Replacements in an antibody Fv against an AlpA family phage regulatory protein

The target is an AlpA family phage regulatory protein from Xanthomonadaceae.

Target sequence: MASEKIDLILKMPAVVTITSLSESSIRRGMRNGIFPACKKLGPRAIGWPESAIRAWVAGTAALSAPQGGPPSGSSS

Starting Fv, with heavy (HC) and light (LC) chains each numbered sequentially: VH: EVKLEESGGGLVQPGGSMKLSCVASRFNIEYFSMNWVRQSPEKGLEWVAQIRTEFNNYATHYAESVKGRFTISRDDSKSSVYLQMNNLRAEDTGIYYCTGGIFNNWGQGTLVTVSA VL: DIVMTQAAPSVPVTPGESVSISCRSSKSLLMPDFGSLLYWFLQRPGQSPQLLIYRAVFRNSGVPDRFSGSGSGTAFTLRISRVEAEDVGVYYCMQNVETPFTFGAGTKLELK

In silico complex, binder last:
Amino acid sequence: MASEKIDLILKMPAVVTITSLSESSIRRGMRNGIFPACKKLGPRAIGWPESAIRAWVAGTAALSAPQGGPPSGSSS
Amino acid sequence: EVKLEESGGGLVQPGGSMKLSCVASRFNIEYFSMNWVRQSPEKGLEWVAQIRTEFNNYATHYAESVKGRFTISRDDSKSSVYLQMNNLRAEDTGIYYCTGGIFNNWGQGTLVTVSA
Amino acid sequence: DIVMTQAAPSVPVTPGESVSISCRSSKSLLMPDFGSLLYWFLQRPGQSPQLLIYRAVFRNSGVPDRFSGSGSGTAFTLRISRVEAEDVGVYYCMQNVETPFTFGAGTKLELK
Repeated sequence: MASEKIDLILKMPAVVTITSLSESSIRRGMRNGIFPACKKLGPRAIGWPESAIRAWVAGTAALSAPQGGPPSGSSS
Repeated sequence: EVKLEESGGGLVQPGGSMKLSCVASRFNIEYFSMNWVRQSPEKGLEWVAQIRTEFNNYATHYAESVKGRFTISRDDSKSSVYLQMNNLRAEDTGIYYCTGGIFNNWGQGTLVTVSA
Repeated sequence: DIVMTQAAPSVPVTPGESVSISCRSSKSLLMPDFGSLLYWFLQRPGQSPQLLIYRAVFRNSGVPDRFSGSGSGTAFTLRISRVEAEDVGVYYCMQNVETPFTFGAGTKLELK
């Protein structure tokens, strides 16, 4: 493999869009330790690695439908 | 492969001291709060301590049963978390796990036995 | 402190059956925008705990879809459809709303 994928740094507006959380909820989540911490990029700039944010949203398919059971799409 | 590996456990007498270490590989702990959780047959799983990130000025929190005796710390440059345990008591006996992220990464645990 | 109660200490099951495991909290675990901060773990014999469900309803990456979580506020259920032998172990719930974070006493899933 020639190189690994670059882990992009996301700023607050992108994180709000990806997670559907408000900025205030994201800040509360960081304060309470339930949301990935941001990294200071400069005196007035913060961001997150994309990989940390994507891990936060992973596994969300369990809520795709109000069907009274696990989502269809896999049965063994 | 994300891996957390605890070390430093063993046998110690009541009143003694011990320091546990947790080393992370392929998991960037600097973005996440890190926790110690212990397990014993008598009490099951019991959260012990948390250390937050640089964003939170490394704020710490402790279970009441260990407050004043245990100190959690971290060194993000070494991908490490530590638990200094002083004035150990028999009830501190158990398997100590390092866990982080949203509690989705756990080490294999290190056994601490406090016995006369 | 928030008390987490798993009323059943064990649940016997035949492979292929479905089972539900209950957990109740003494205080609402609901946090605006985050849902309920309730986590389910499986501890197989001789292993460390592994996260199955976070925020009550979301499956952790790599967890089979036969595991699902439901509930909100103070009452929560973990459902395991088509139980397999590898599902044997102790299931714990935990709250992450406030320190001290607290666990239920566990529910052991046993094959008949």

All structures and binding effects here are predicted by computer, not measured.

HC F55 rests on target M30 and C38, while LC R59 and LC S61 graze the target around A58. Is HC F55V with LC R59S/S61D likely to harm binding?

Result: Yes, likely harmful. The mutant cannot be placed reliably on the target, so its contacts offer no explanation. The starting design remains the baseline, the design on which each mutant is built and against which it is judged.

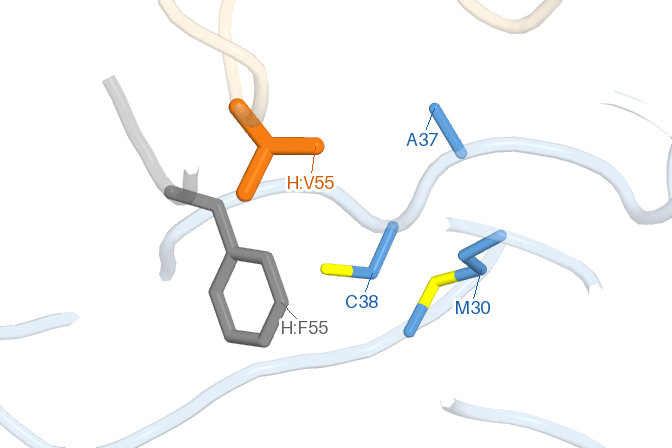
HC F55V near target M30, A37 and C38, with the old side chain gray, the new one orange and target residues blue. In every panel, a dashed line is a polar contact in that particular model; the text goes by what most predictions agree on, which may be fewer bonds.

HC S33 and HC I102 brush target G33 and W56 respectively, and LC D33 hydrogen-bonds to target S22 and S25. Which direction does binding move with HC S33L/I102M and LC D33Y?

Result: Sharply downward, in the prediction. No dependable binding mode emerges. Losing a small hydrogen-bond acceptor beside the serines may contribute.

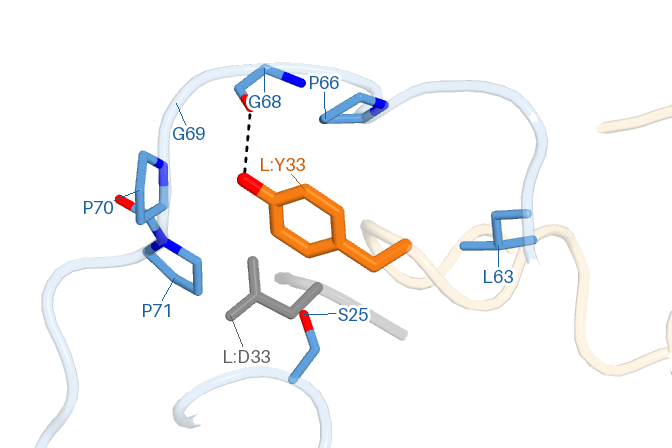
LC D33Y, with target residues including S25, L63 and P66.

HC N104, in CDR-H3, has no lasting contact with the target. Would HC N104Y make the binder better?

Result: Probably, yes. The tyrosine lies against target G59 and T60, and the pose shifts, bringing HC F27 onto target A61 and HC I102 onto target I34. A broad ring plausibly suits the exposed backbone around a glycine. This mutant becomes the baseline.

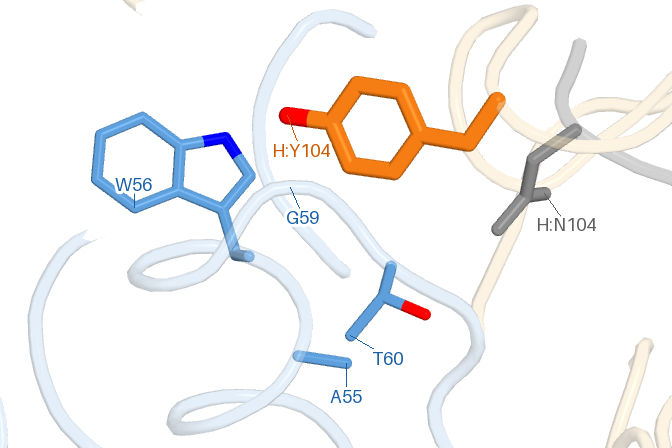
HC N104Y, with target A55, W56, G59 and T60.

HC Y31 pairs its backbone with target A37 and touches K39 and P49. HC Y104 covers target G59 and T60, and LC F34 sits among target L21, S25, G29, I34 and W56. Could HC Y31R/Y104V with LC F34G weaken the interaction?

Result: Yes, it likely weakens it greatly. No convincing complex forms, perhaps because three interface rings disappear together.

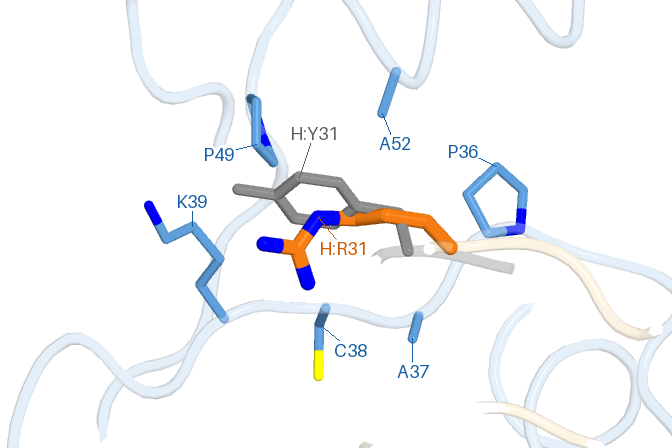
HC Y31R, with target residues including A37, K39 and P49.

HC E30 forms a salt bridge with target K39. Would you estimate that HC E30Q improves, impairs or maintains binding?

Result: Likely maintains. The glutamine makes no persistent contact, suggesting that the bridge adds little, as is common for charge pairs exposed to water. The baseline keeps its glutamate.

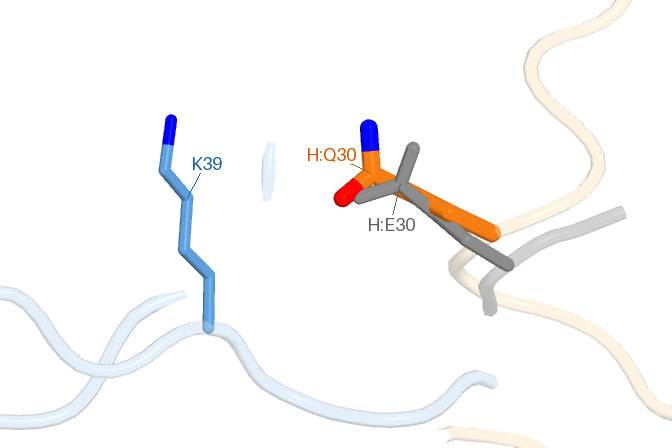
HC E30Q beside target K39.

HC F55 touches target M30, A37 and C38, and the LC P32 backbone hydrogen-bonds to target R28. Framework residue LC Y54 bonds to the backbone of target V57 and touches A58 and G59. If you tried HC F55I with LC P32S/Y54W, what would you anticipate?

Result: A predicted decline. HC I55 keeps only target A37, LC S32 skims target S25 and R28, and LC W54 meets target W56. Both of those hydrogen bonds are lost, and gains elsewhere apparently do not compensate.

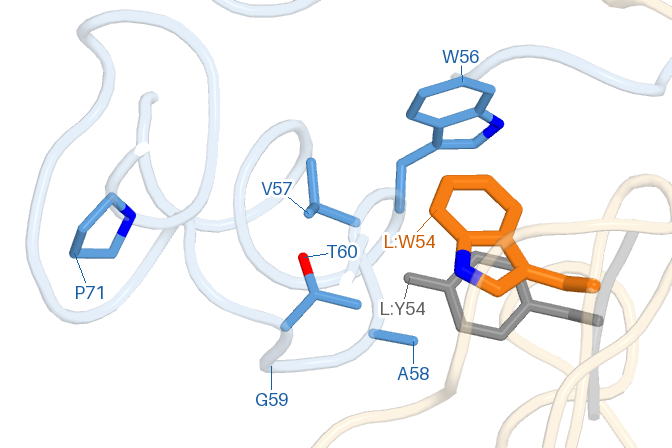
LC Y54W, with target residues including W56, V57, A58 and G59.

HC R26 grazes target L63 and S64, HC Y104 covers target G59 and T60, and LC D33 hydrogen-bonds to target S25. Is HC R26Y/Y104F with LC D33L likely to be harmful?

Result: Yes, likely very harmful, with no trustworthy pose. Both mutants lacking LC D33 fare badly, which hints that its polar contact matters, though neither isolates it.

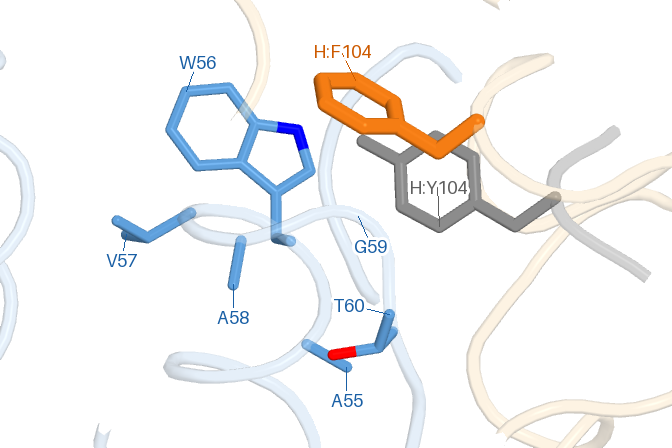
HC Y104F, with target A55 through T60.

HC F27 touches target A61, HC F32 rests on target P36 and A62, and HC E54 just reaches target K39. Which way does binding move with HC F27V/F32L/E54L?

Result: Steeply downward, as modelled. The mutant's position on the target is uncertain. Smaller aliphatic side chains may be unable to fill the space left by the two CDR-H1 rings.

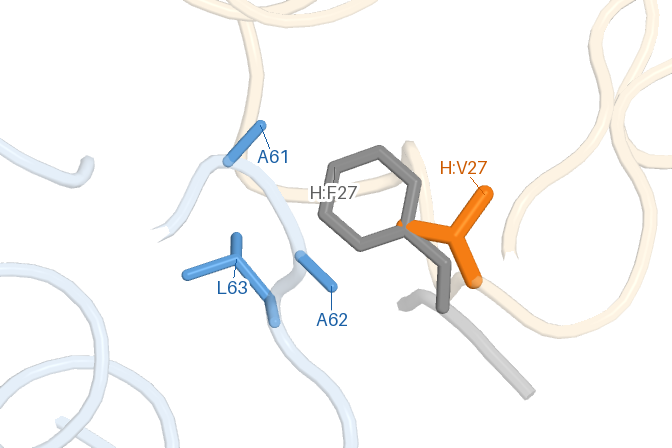
HC F27V, with target A61, A62 and L63.

HC F32 meets target P36 and A62, HC F55 meets target M30, A37 and C38, and LC N60 skims target A58 through T60. Would HC F32Y/F55Y with LC N60A make the binder better?

Result: Probably, yes. HC Y32 retains target P36, HC Y55 retains target M30 and C38, and LC A60 grazes target G59. HC E30 now leans against target K39, while HC F27 leaves target A61. Keeping the rings may preserve the fit, but the contacts do not clearly explain the gain. All three replacements enter the baseline.

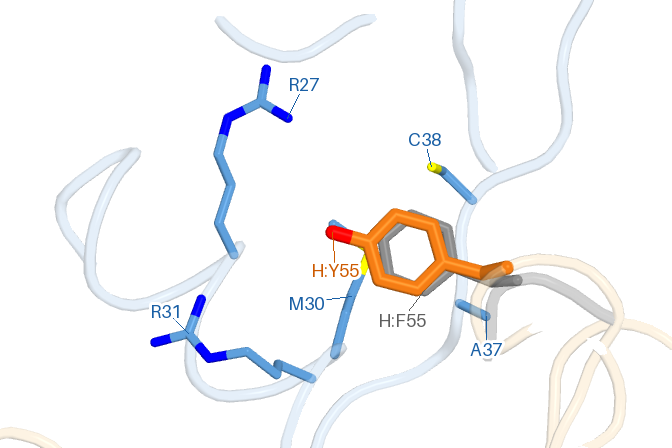
HC F55Y, with target residues including M30, A37 and C38.

HC T53 touches target A37, LC F34 nestles among target L21, S25, G29, I34 and W56, and LC R59 has no stable partner. Could HC T53I with LC F34Y/R59Q weaken the interaction?

Result: Yes, it likely weakens it substantially. Yet the old contacts persist, and LC Y34 adds target F35 and a hydrogen bond to the target S25 backbone. The contacts leave the loss unexplained, although burying a hydroxyl in a mostly nonpolar pocket could be costly.

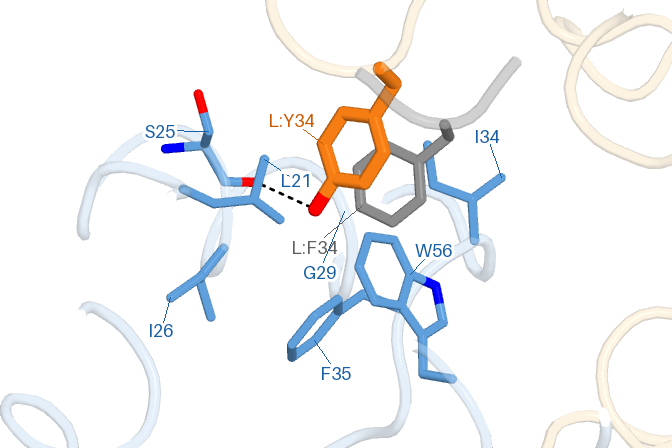
LC F34Y, with target residues including L21, S25, I34 and W56.

HC F27 now lacks a regular contact, HC S33 brushes target G33, and LC M31 rests on target I34. By your estimate, does HC F27H/S33F with LC M31N improve, impair or maintain binding?

Result: Likely improves. HC H27 reaches target A65 and P66, and HC F33 covers target N32 and G33, while LC N31 only grazes target N32. HC I29 and HC N105 gain target L63, and HC Y32 hydrogen-bonds to the target A62 backbone. This wider heavy-chain grip may explain the gain, and the mutant becomes the baseline.

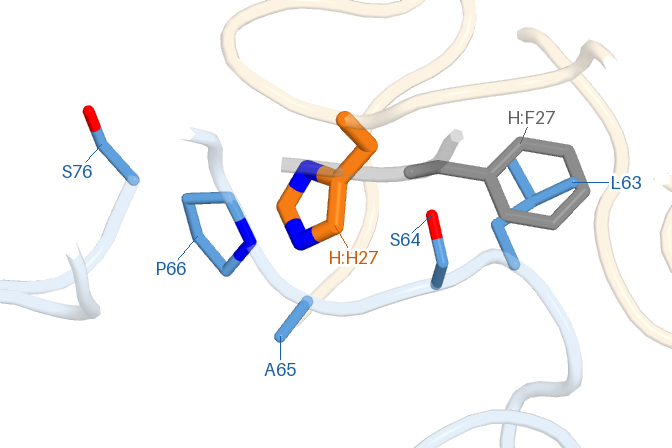
HC F27H near target L63 through P66, with the old binder laid onto the new pose.

HC N28 hydrogen-bonds to target S64 and touches Q67. HC Y32 contacts target P36 and L63 and bonds to the A62 backbone, while HC Y104 lies on target T60 and A61. What would you anticipate from HC N28D/Y32F/Y104N?

Result: A large predicted decline. In a shifted pose, HC F32 touches target P36 and A52, while HC D28 and HC N104 make only glancing contacts. Several contacts with target L63 vanish, suggesting that the tyrosines help hold this stretch.

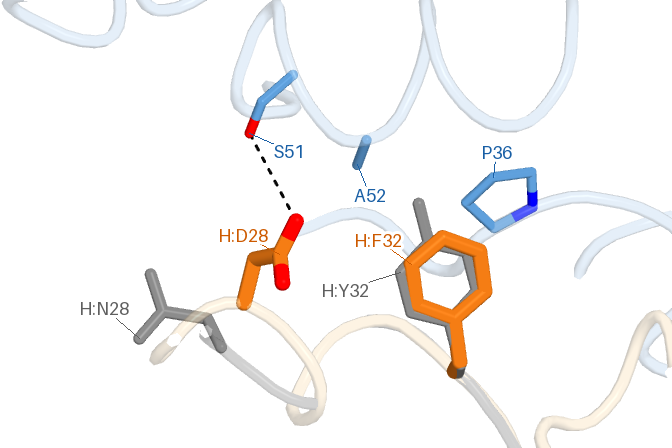
HC N28D/Y32F with target P36, S51 and A52, the old binder laid onto the new pose.

HC N28 contacts target S64 and Q67, and HC I102 sits against target I34 and F35. Is HC N28D/I102E likely to harm binding?

Result: No, likely beneficial. HC D28 merely skims target L63 and S64, and HC E102 keeps target I34. Meanwhile HC H27 gains a hydrogen bond to the target S64 backbone and LC R55 reaches target I34, so the benefit may be indirect. Both replacements are carried forward.

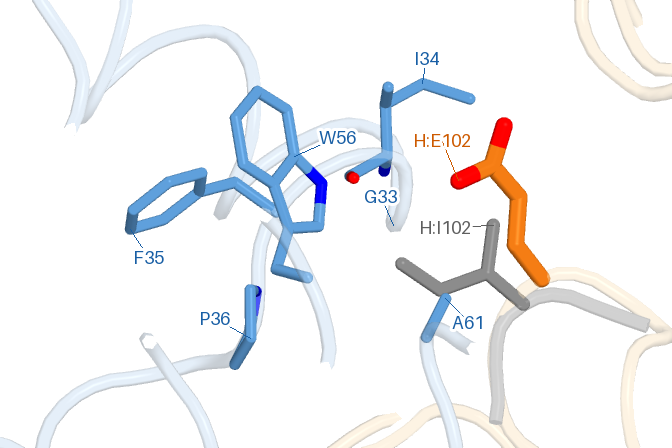
HC I102E, with target residues including I34, F35 and W56.

HC Y32 holds target P36, A62 and L63. LC L37 rests on target I34, which LC Y39 just reaches. In which direction does binding move with HC Y32F and LC L37Y/Y39R?

Result: Far downward, by prediction. HC F32 loses target A62, LC Y37 keeps target I34, and LC R39 finds no partner. The pose shifts, and HC H27 loses target A65 and P66. The missing hydroxyl is a plausible cause, though the light-chain replacements may share the blame.

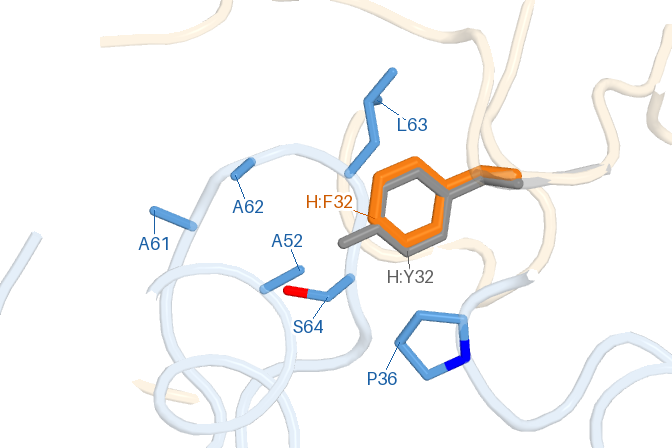
HC Y32F, with target residues including P36, A62 and L63.

HC I29 touches target L63, HC F33 covers target N32 and G33, and HC Y104 spans target G59 through A61. Would HC I29F/F33M/Y104P make the binder better?

Result: Probably not; it looks much worse. HC F29 hardly reaches target L63, HC M33 keeps only target G33, and HC P104 moves to target L63 and S64. The pose shifts and HC H27 loses its hold, possibly because proline reshapes CDR-H3.

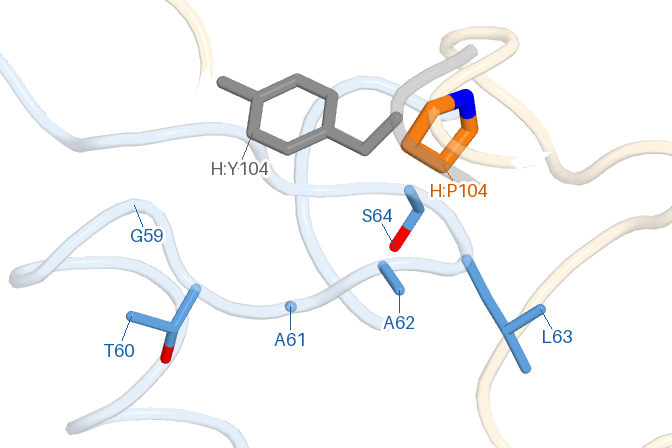
HC Y104P, with target G59 through S64.

HC H27 lies along target S64 through P66, HC Y32 engages target P36, A62 and L63, and HC Y104 covers target G59 through A61. Could HC H27F/Y32F/Y104N weaken the interaction?

Result: Yes, it likely weakens it. The pose shifts, HC F27 and HC N104 have no lasting contacts, and HC F32 keeps only target P36. Releasing the target stretch from G59 to P66 is the probable cost.

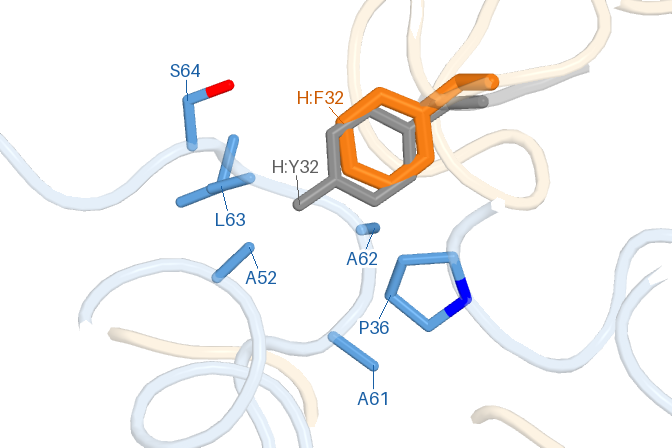
HC Y32F, with target P36, A52 and A61 through S64.

HC Y104 covers target G59 through A61, while LC V57 and LC F58 in CDR-L2 have no consistent contacts. Do you estimate that HC Y104F with LC V57T/F58H improves, impairs or maintains binding?

Result: Likely improves. HC F104 covers the same residues, so the hydroxyl seems dispensable, and the earlier decline involving HC Y104F may reflect its companion replacements. Neither new light-chain residue engages the target, and HC H27 and HC N105 lose hydrogen bonds, so the contacts do not explain the gain. This mutant becomes the baseline.

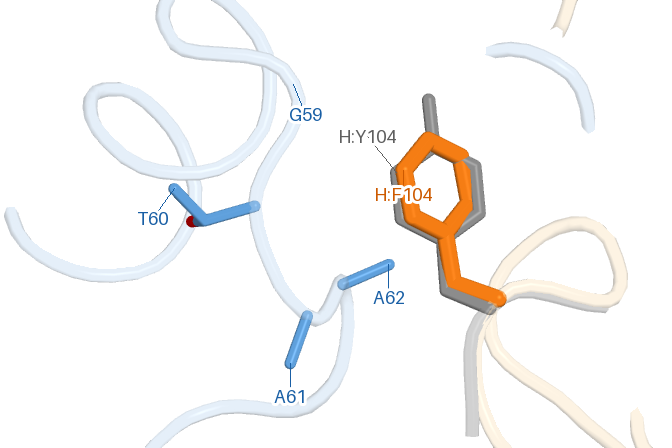
HC Y104F, with target G59 through A62.

HC E102 touches target I34, and LC Y54 touches target G59. If you tried HC E102T with LC Y54W, what outcome would you expect?

Result: A decline in predicted binding. HC T102 only brushes target G33 and I34. LC W54 adds target W56, but HC L4 and HC I29 lose target L63, and HC Y32 loses its bond to target A62. The bulkier ring or the shorter threonine may unsettle the heavy chain's fit. The baseline stands.

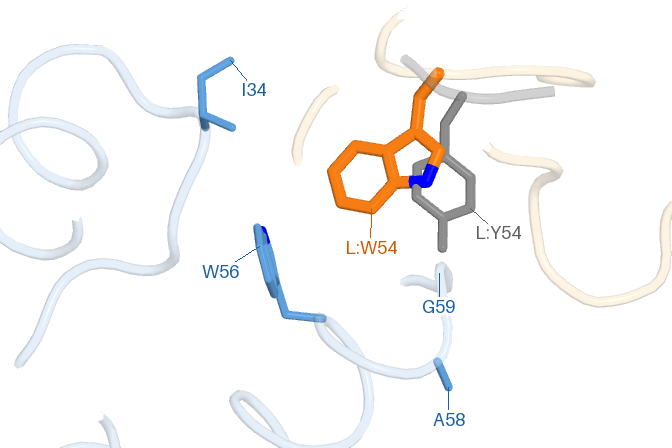
LC Y54W, with target I34, W56, A58 and G59.

The best design carries HC F27H/N28D/F32Y/S33F/F55Y/I102E/N104F and LC M31N/V57T/F58H/N60A. It is predicted to be far better than the start, and its interface is modelled with confidence.

Final sequence: VH: EVKLEESGGGLVQPGGSMKLSCVASRHDIEYYFMNWVRQSPEKGLEWVAQIRTEYNNYATHYAESVKGRFTISRDDSKSSVYLQMNNLRAEDTGIYYCTGGEFFNWGQGTLVTVSA VL: DIVMTQAAPSVPVTPGESVSISCRSSKSLLNPDFGSLLYWFLQRPGQSPQLLIYRATHRASGVPDRFSGSGSGTAFTLRISRVEAEDVGVYYCMQNVETPFTFGAGTKLELK

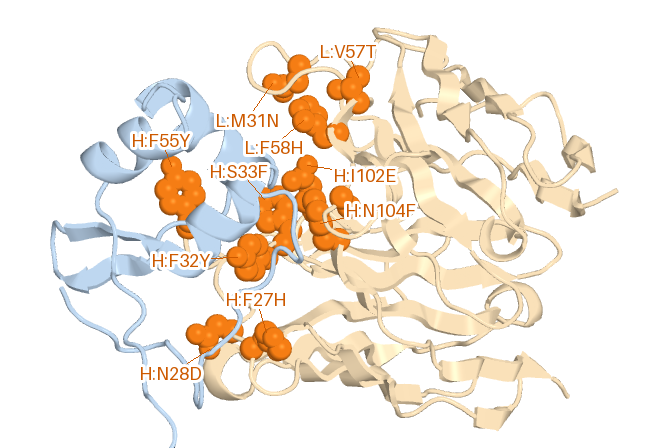
The whole final complex, with the target pale blue, the binder pale orange and side chains that differ from the start as orange spheres.

The predictions favor a heavy chain that follows the target from G59 to A65. That means a flat ring, tyrosine or phenylalanine, at HC 104, a tyrosine at HC 32 to bond with the target A62 backbone, histidine at HC 27, and nonpolar side chains such as HC I29 around target L63. They also favor aromatics at HC 31 against target K39 and P49, at HC 33 over target N32 and G33, and at HC 55 against target M30 and C38, with glutamate at HC 102 beside target I34. In the light chain, they favor LC F34 among target L21, I34 and W56, and the small, polar LC D33 beside target S25. The HC E30 salt bridge appears optional.

The predictions discourage removing interface rings, dropping the HC Y32 hydroxyl, adding one to LC F34, replacing LC D33 with a bulky, less polar residue, or enlarging LC Y54 to tryptophan. Most of these preferences are inferred from replacements made together, and only the benefit of a ring at HC 104 is shown by a single replacement.